Engineer: The target is the bacterial protein Bacteriocin-protection, YdeI or OmpD-Associated.

Target sequence: METKDGKQAIYAMSRMEWRRWLEQNSQTERSVWLILYHKKSTVQSVNVNDATEEALCFGWIDSLCKKRDAESYYLTFSPRNPKRSKWSKPNIERAEKMIEQGLMTIQGQRLIDVAKSTGKWELVL

Starting minibinder sequence: QPEFSAEEERRLAREFFRRKYSGYPPRIREKMDRFFFGDDEDSDEEIYVSADAAPDAEREDVEAYREFLGYYDDDGPDEFEEALARLR

A model of the two together, with the target as the first chain:
Amino acid sequence: METKDGKQAIYAMSRMEWRRWLEQNSQTERSVWLILYHKKSTVQSVNVNDATEEALCFGWIDSLCKKRDAESYYLTFSPRNPKRSKWSKPNIERAEKMIEQGLMTIQGQRLIDVAKSTGKWELVL
Amino acid sequence: QPEFSAEEERRLAREFFRRKYSGYPPRIREKMDRFFFGDDEDSDEEIYVSADAAPDAEREDVEAYREFLGYYDDDGPDEFEEALARLR
Repeated sequence: METKDGKQAIYAMSRMEWRRWLEQNSQTERSVWLILYHKKSTVQSVNVNDATEEALCFGWIDSLCKKRDAESYYLTFSPRNPKRSKWSKPNIERAEKMIEQGLMTIQGQRLIDVAKSTGKWELVL
Repeated sequence: QPEFSAEEERRLAREFFRRKYSGYPPRIREKMDRFFFGDDEDSDEEIYVSADAAPDAEREDVEAYREFLGYYDDDGPDEFEEALARLR
């Protein structure tokens, strides 16, 4: 099992594999590094935007990237803190897409509802 | 047909991206350069790619980092390969 800075680092070949990890772990784990490969690598991986979308479905957000090697990097995912985290326009749009596609879970929807009720859901027209 | 060596392609790719992103502040350009083209060590370079999670001081740079990261991650025309083809 790979680790980075004392935390688990995992690899997902596809958004489906990443979603399965989130289904199994998102309510018990505090944080994870996801390993992503550049599009020119021969190693297949979930891409960053798909990974962000799936994480939002489970109430998780991405944050910090760190270099791994010439073809890959780490991206931290962790649960959104509903009391401190503001929703940016790109993530609002991603969450709305996931709701429309029927992929949003109860865990993700709760955080959206809290954000709407506390003024942290700022959709600019 | 004769092509650039791997080392030459890396140098050309680095120069191509410096020109493509020349409109960003030097601090961003230099950080992205080290992140993607740096001298090969496990660098401790860190970038924030979500405004939702970034410290206030880093938040305004997020969109630039996300755009650069998307070029390397997402499907689409490979602008560098197209530029390289024009050098023949």

Analyst: Every structure and binding outcome here is predicted, not measured.

Engineer: The first trial changes the binder from E to R at position 41 and R to F at position 66. E41 has no steady contact, while helical R66 hydrogen-bonds to target N49 and T52 and forms a salt bridge with target D62. What happens?

Analyst: The pair is expected to reduce affinity. R41 finds no partner, and F66 rests against target V48 and R94. A phenyl ring cannot replace arginine's polar bonds, which is the likely cost.

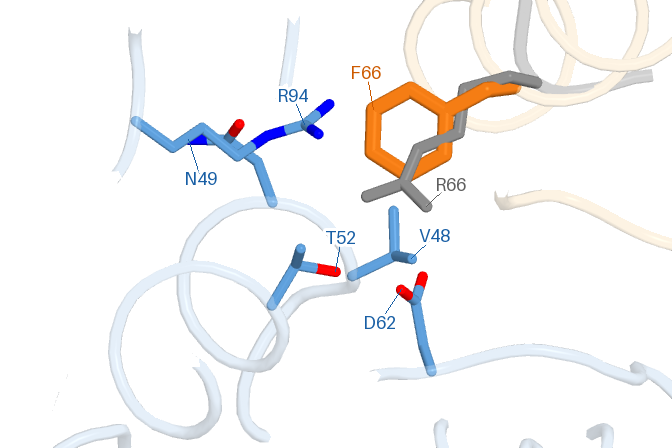
R to F at position 66 near target N49, T52 and D62, with the old side chain gray, the new one orange and target residues blue. Dashes in these pictures mark polar contacts in a single prediction; only those that persist from model to model count as bonds in the text.

Engineer: What about L to E at position 69 with D to Y at position 74? L69 packs against target V48 and Y73, and D74 hydrogen-bonds to target K39 and N49.

Analyst: Predicted binding is greatly reduced, and no reliable pose emerges. A charge on a hydrophobic patch or a bulky ring at 74 could be responsible.

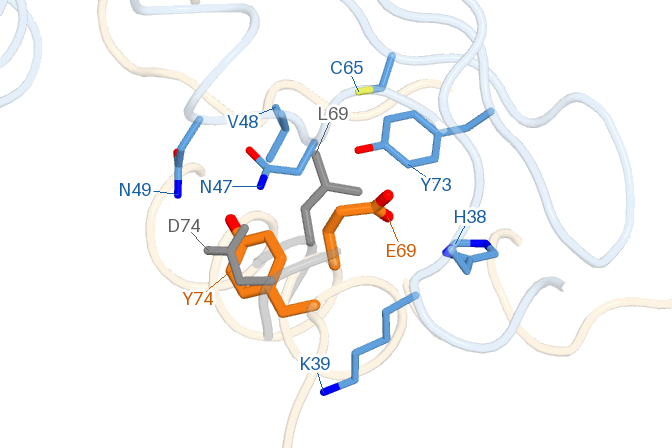
L to E at position 69 and D to Y at position 74, overlaid on the earlier pose near target K39, V48 and Y73.

Engineer: Suppose it is L to M at position 69, with G to D at position 76, where glycine grazes target K39?

Analyst: That design is predicted to bind more weakly. M69 keeps target Y73 but loses V48, and D76 makes no lasting contact. Branched leucine may fill this patch better.

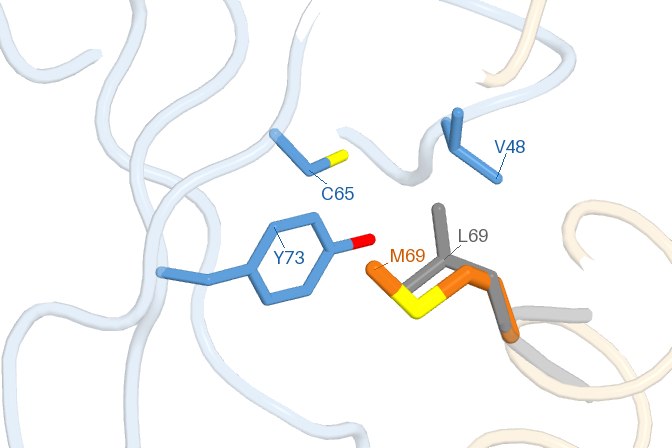
L to M at position 69, beside target V48, C65 and Y73.

Engineer: Next come D to T at position 42, S to N at position 50 and D to Q at position 52, all in the binder's loop. D42 has no stable partner, and S50 hydrogen-bonds to target D62's backbone. D52 pairs with target R80 and hydrogen-bonds to target S85, S88 and N91.

Analyst: Predicted binding is sharply reduced, with no trustworthy pose. I suspect the lost charge and network of D52, though the trial doesn't isolate it.

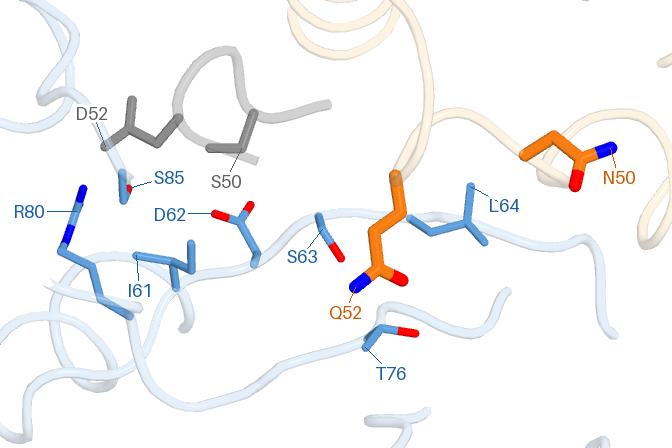
S to N at position 50 and D to Q at position 52, overlaid on the earlier pose near target D62, R80 and S85.

Engineer: And S to K at position 50, R to N at position 66 and D to Y at position 73? Alongside the S50 and R66 bonds, this replaces D73's hydrogen bonds to target Y73 and the V48 backbone.

Analyst: These are expected to reduce affinity. K50 pairs with target D62 but approaches the like-charged R94. The new tyrosine lies against target H38 and Y73, while N66 loses steady contact. The gains probably don't repay the lost bonds.

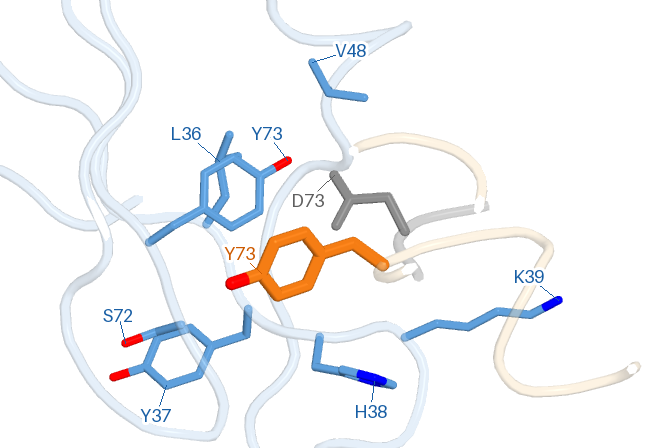
D to Y at position 73, near target H38, K39 and Y73.

Engineer: How about D to N at position 73 with D to G at position 74? These helical aspartates bond to target V48 and Y73, and K39 and N49, respectively.

Analyst: Predicted binding is improved, making this the best design so far. N73 hydrogen-bonds to the backbone of target Y37 and V48, and G74 only brushes target K39. Unlike aspartate, an amide can donate hydrogen bonds, and glycine may let the helix settle closer. Either could be helping.

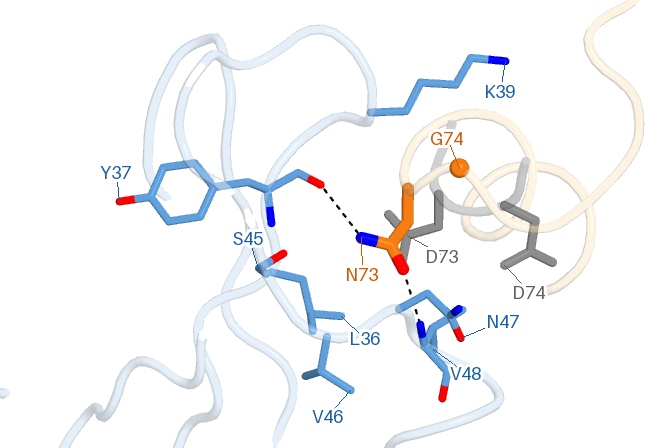
D to N at position 73 and D to G at position 74, near target Y37, K39 and V48.

Engineer: Building on that, take E to V at position 45 and G to E at position 70. E45 skims target C65, K66 and K67, and G70 skims target V48.

Analyst: Predicted binding is essentially unchanged, so neither is kept. V45 stays peripheral. E70 forms a salt bridge with target R94, but binder D75 and D78 lose contacts, perhaps cancelling the gain.

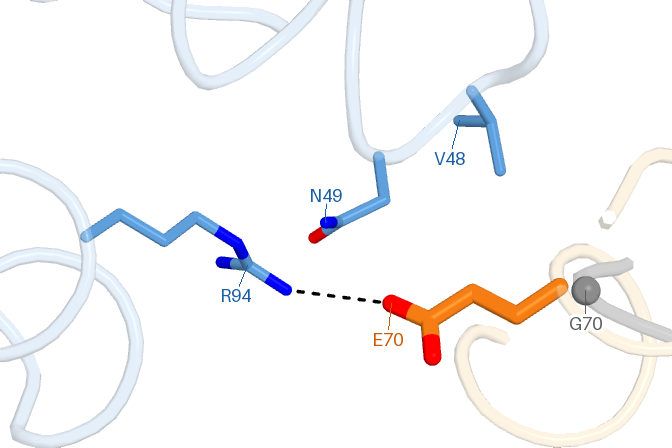
G to E at position 70, near target V48, N49 and R94.

Engineer: What if G to E at position 70 comes with S to D at position 43 and P to A at position 77? Neither S43 nor P77 has a steady contact.

Analyst: This is expected to enhance affinity greatly, and it becomes the best design so far. E70 pairs with target R94 again, A77 packs against target K39, and D43 grazes target K67. Removing proline may steady the helix. Since E70 brought no net gain earlier, I can't credit its salt bridge alone.

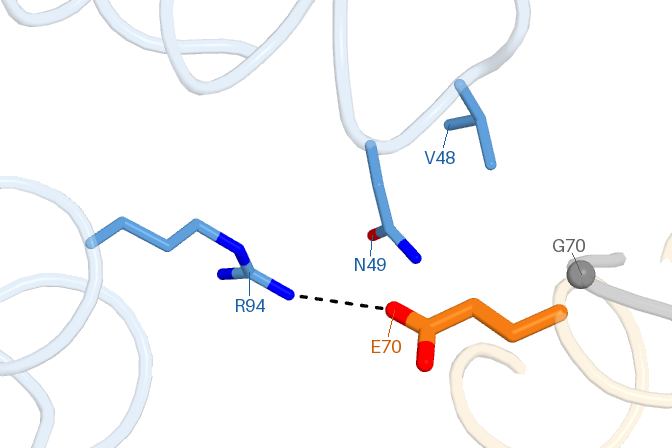
G to E at position 70, with target V48, N49 and R94.

Engineer: From there, consider E to Y at position 45, L to Q at position 69 and G to A at position 74. E45 now has a backbone hydrogen bond with target K67, L69 covers target V48 and Y73, and G74 brushes target K39.

Analyst: The variant is predicted to bind much more weakly. Y45 loses the backbone bond, A74 adds little, and Q69 loses target V48, as methionine did. That again suggests leucine suits the patch.

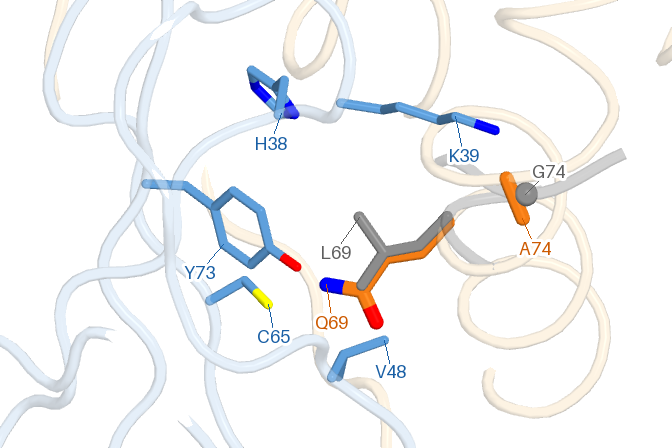
L to Q at position 69 and G to A at position 74, near target K39, V48 and Y73.

Engineer: What of D to W at position 52 and F to Y at position 80? D52 bonds to target R80, S88 and N91, while F80 has no regular contact.

Analyst: Predicted binding is heavily reduced, and the placement becomes uncertain. Tryptophan is probably too large for this polar site, and it cannot form the salt bridge.

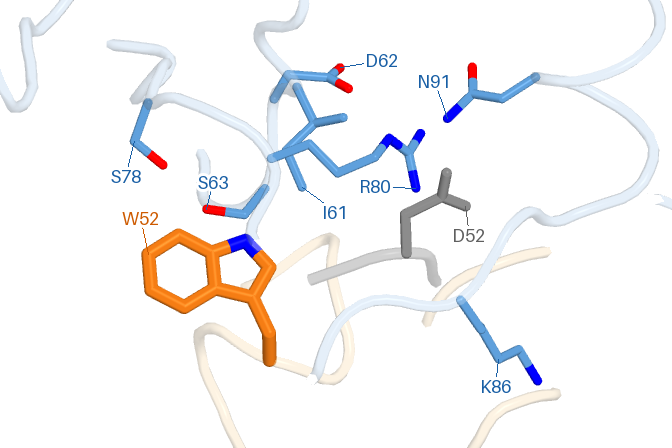
D to W at position 52, overlaid on the earlier pose near target R80, K86 and N91.

Engineer: Then D to E at position 52, with R to N at position 66? D52 has that same network, and R66 bonds to target N49, T52 and D62.

Analyst: Together they are expected to reduce affinity substantially. E52 retains target R80 but loses the hydrogen bonds to the S88 and N91 side chains, and N66 holds nothing steadily. Reach seems to matter at both positions, though their effects can't be separated.

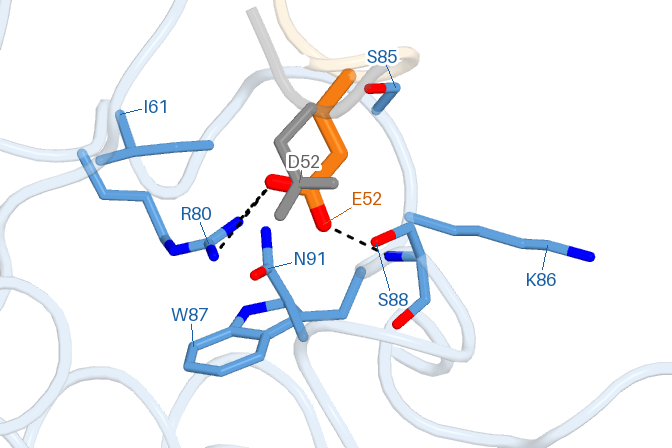
D to E at position 52, near target R80, S88 and N91.

Engineer: Another trial has D to A at position 39 and Y to W at position 48. D39 just reaches target K67, and Y48 lies against target L64.

Analyst: Predicted binding stays about level, so both are set aside. A39 remains marginal, and W48 covers target S63 as well as L64. The extra ring area apparently adds little.

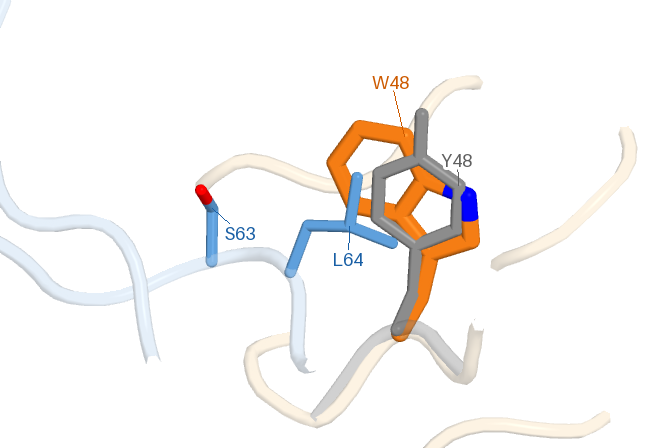
Y to W at position 48, beside target S63 and L64.

Engineer: How do E to V at position 45 and S to N at position 50 fare together? The old residues hydrogen-bond to the backbone of target K67 and D62, respectively.

Analyst: They are expected to enhance affinity, giving a new best design so far. V45 packs against target K67. N50 keeps the backbone bond and adds hydrogen bonds to the side chains of target D62 and N91. Its longer amide plausibly helps, which also points to Q52 as the earlier problem, but V45 may contribute.

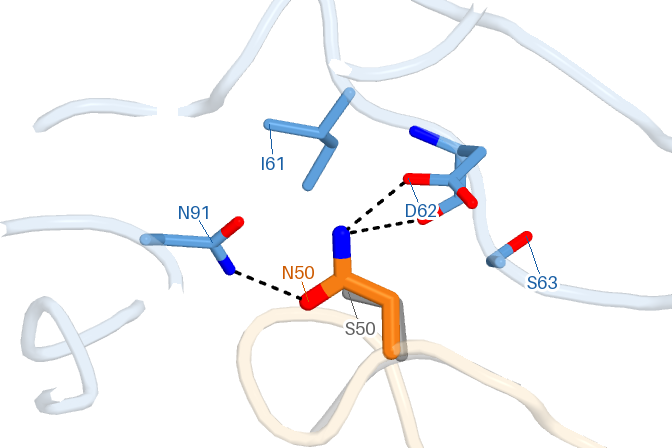
S to N at position 50, near target D62, S63 and N91.

Engineer: Now A to K at position 51, N to R at position 73 and A to I at position 77? A51 has no steady partner, N73 at this point hydrogen-bonds to target H38 and the K39 backbone, and A77 packs against K39.

Analyst: Predicted binding is strongly reduced. K51 touches target S88, R73 lies against target H38 and Y73 without those hydrogen bonds, and I77 meets target H38 and K40. The larger side chains may displace the helix.

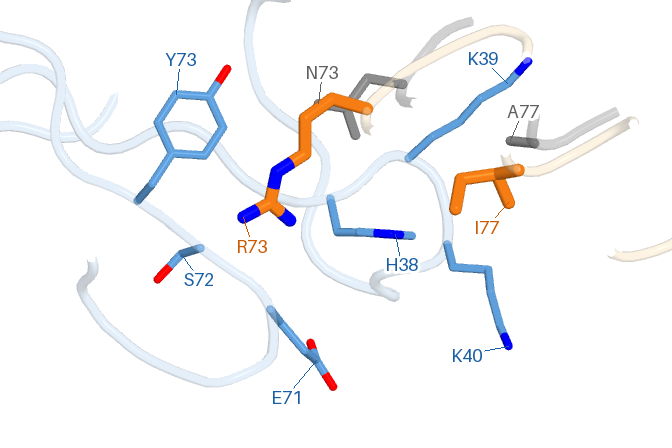
N to R at position 73 and A to I at position 77, near target H38, K40 and Y73.

Engineer: What about E to D at position 41 and Y to F at position 48? E41 touches target D69 and bonds to the backbone of target A70, and Y48 rests on target L64.

Analyst: Predicted binding hardly changes, and neither is adopted. Binder D40 takes over the contacts that D41 drops. F48 still covers target L64, so the hydroxyl seems dispensable.

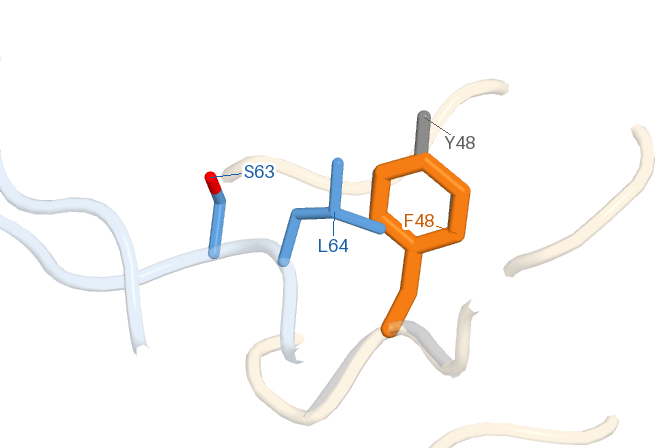
Y to F at position 48, beside target S63 and L64.

Engineer: And D to K at position 43 with N to P at position 50? D43 grazes target K67, and N50 bonds to target D62 and N91.

Analyst: That variant is predicted to bind far more weakly. P50 touches target D62 and S63 but loses the hydrogen bonds, as proline has no donor. K43 also puts a positive charge near target K67, which may hurt.

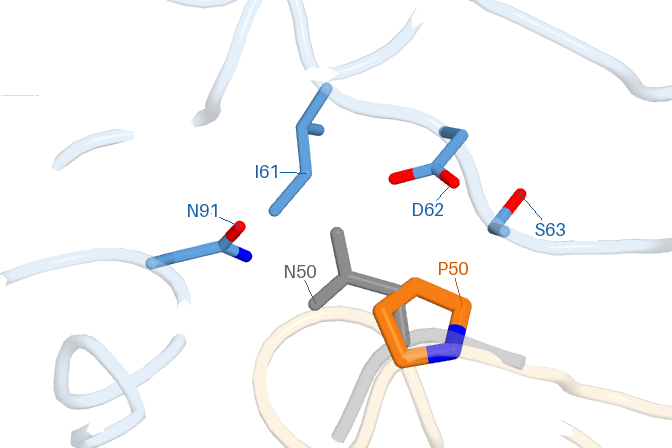
N to P at position 50, near target D62, S63 and N91.

Engineer: Take I to V at position 47, R to Y at position 66 and L to M at position 69. I47 packs against target C65 and shares a backbone bond with it. R66 holds target N49, T52 and D62, and L69 covers target V48 and Y73.

Analyst: Predicted binding is reduced. V47 keeps only the backbone bond, Y66 trades arginine's partners for a hydrogen bond to target R94, and M69 again misses target V48. Binder E70 also loses its salt bridge. Several losses probably add up.

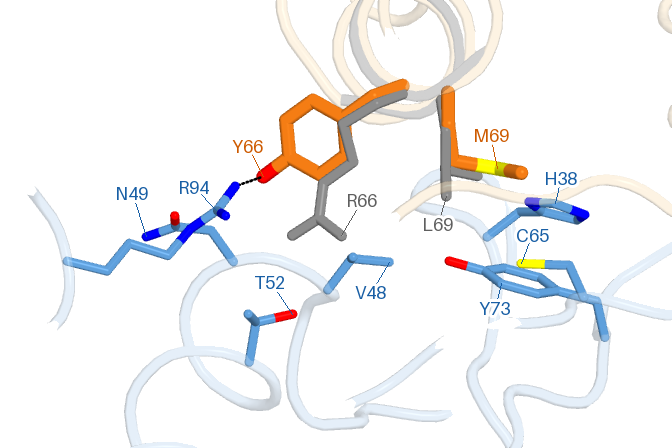
R to Y at position 66 and L to M at position 69, near target V48, Y73 and R94.

Engineer: Which design is best overall?

Analyst: The one combining the substitutions to D43, V45, N50, E70, N73, G74 and A77. It is predicted to bind much more tightly than the start, with a confidently modelled interface.

Final sequence: QPEFSAEEERRLAREFFRRKYSGYPPRIREKMDRFFFGDDEDDDVEIYVNADAAPDAEREDVEAYREFLEYYNGDGADEFEEALARLR

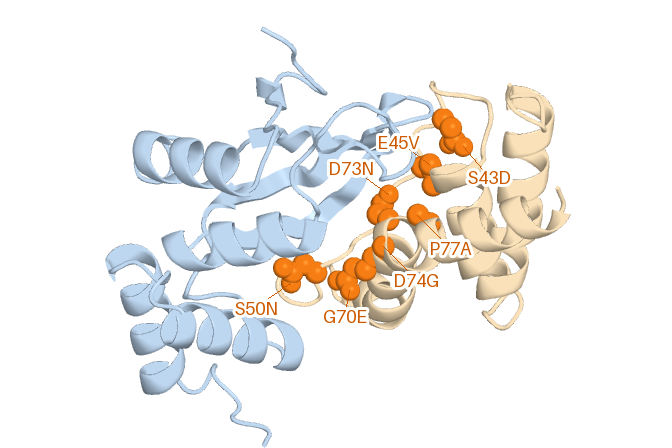
The final complex, with the target pale blue, the binder pale orange and side chains that differ from the start as orange spheres.

Engineer: So what does this target want from a binder?

Analyst: The predictions favor an extended loop along the target's strand, with binder I47 and V49 making backbone bonds to target C65 and S63. Binder F35 packs against target C65 to K67, and Y, F or W at 48 covers target L64. They favor asparagine at 50 for target D62 and N91, and a short aspartate at 52 for target R80, S88 and N91.

On the binder's helix, they favor arginine at 66 for target N49, T52 and D62, leucine at 69 for target V48 and Y73, and glutamate at 70 facing target R94. Near target H38 and K39, compact residues fare best: asparagine at 73, glycine at 74 and alanine at 77.

They argue against replacing binder D52, R66 or L69, putting proline at 50, or adding bulk at 73, 74 and 77. Because substitutions always came in groups, each of these preferences is an inference.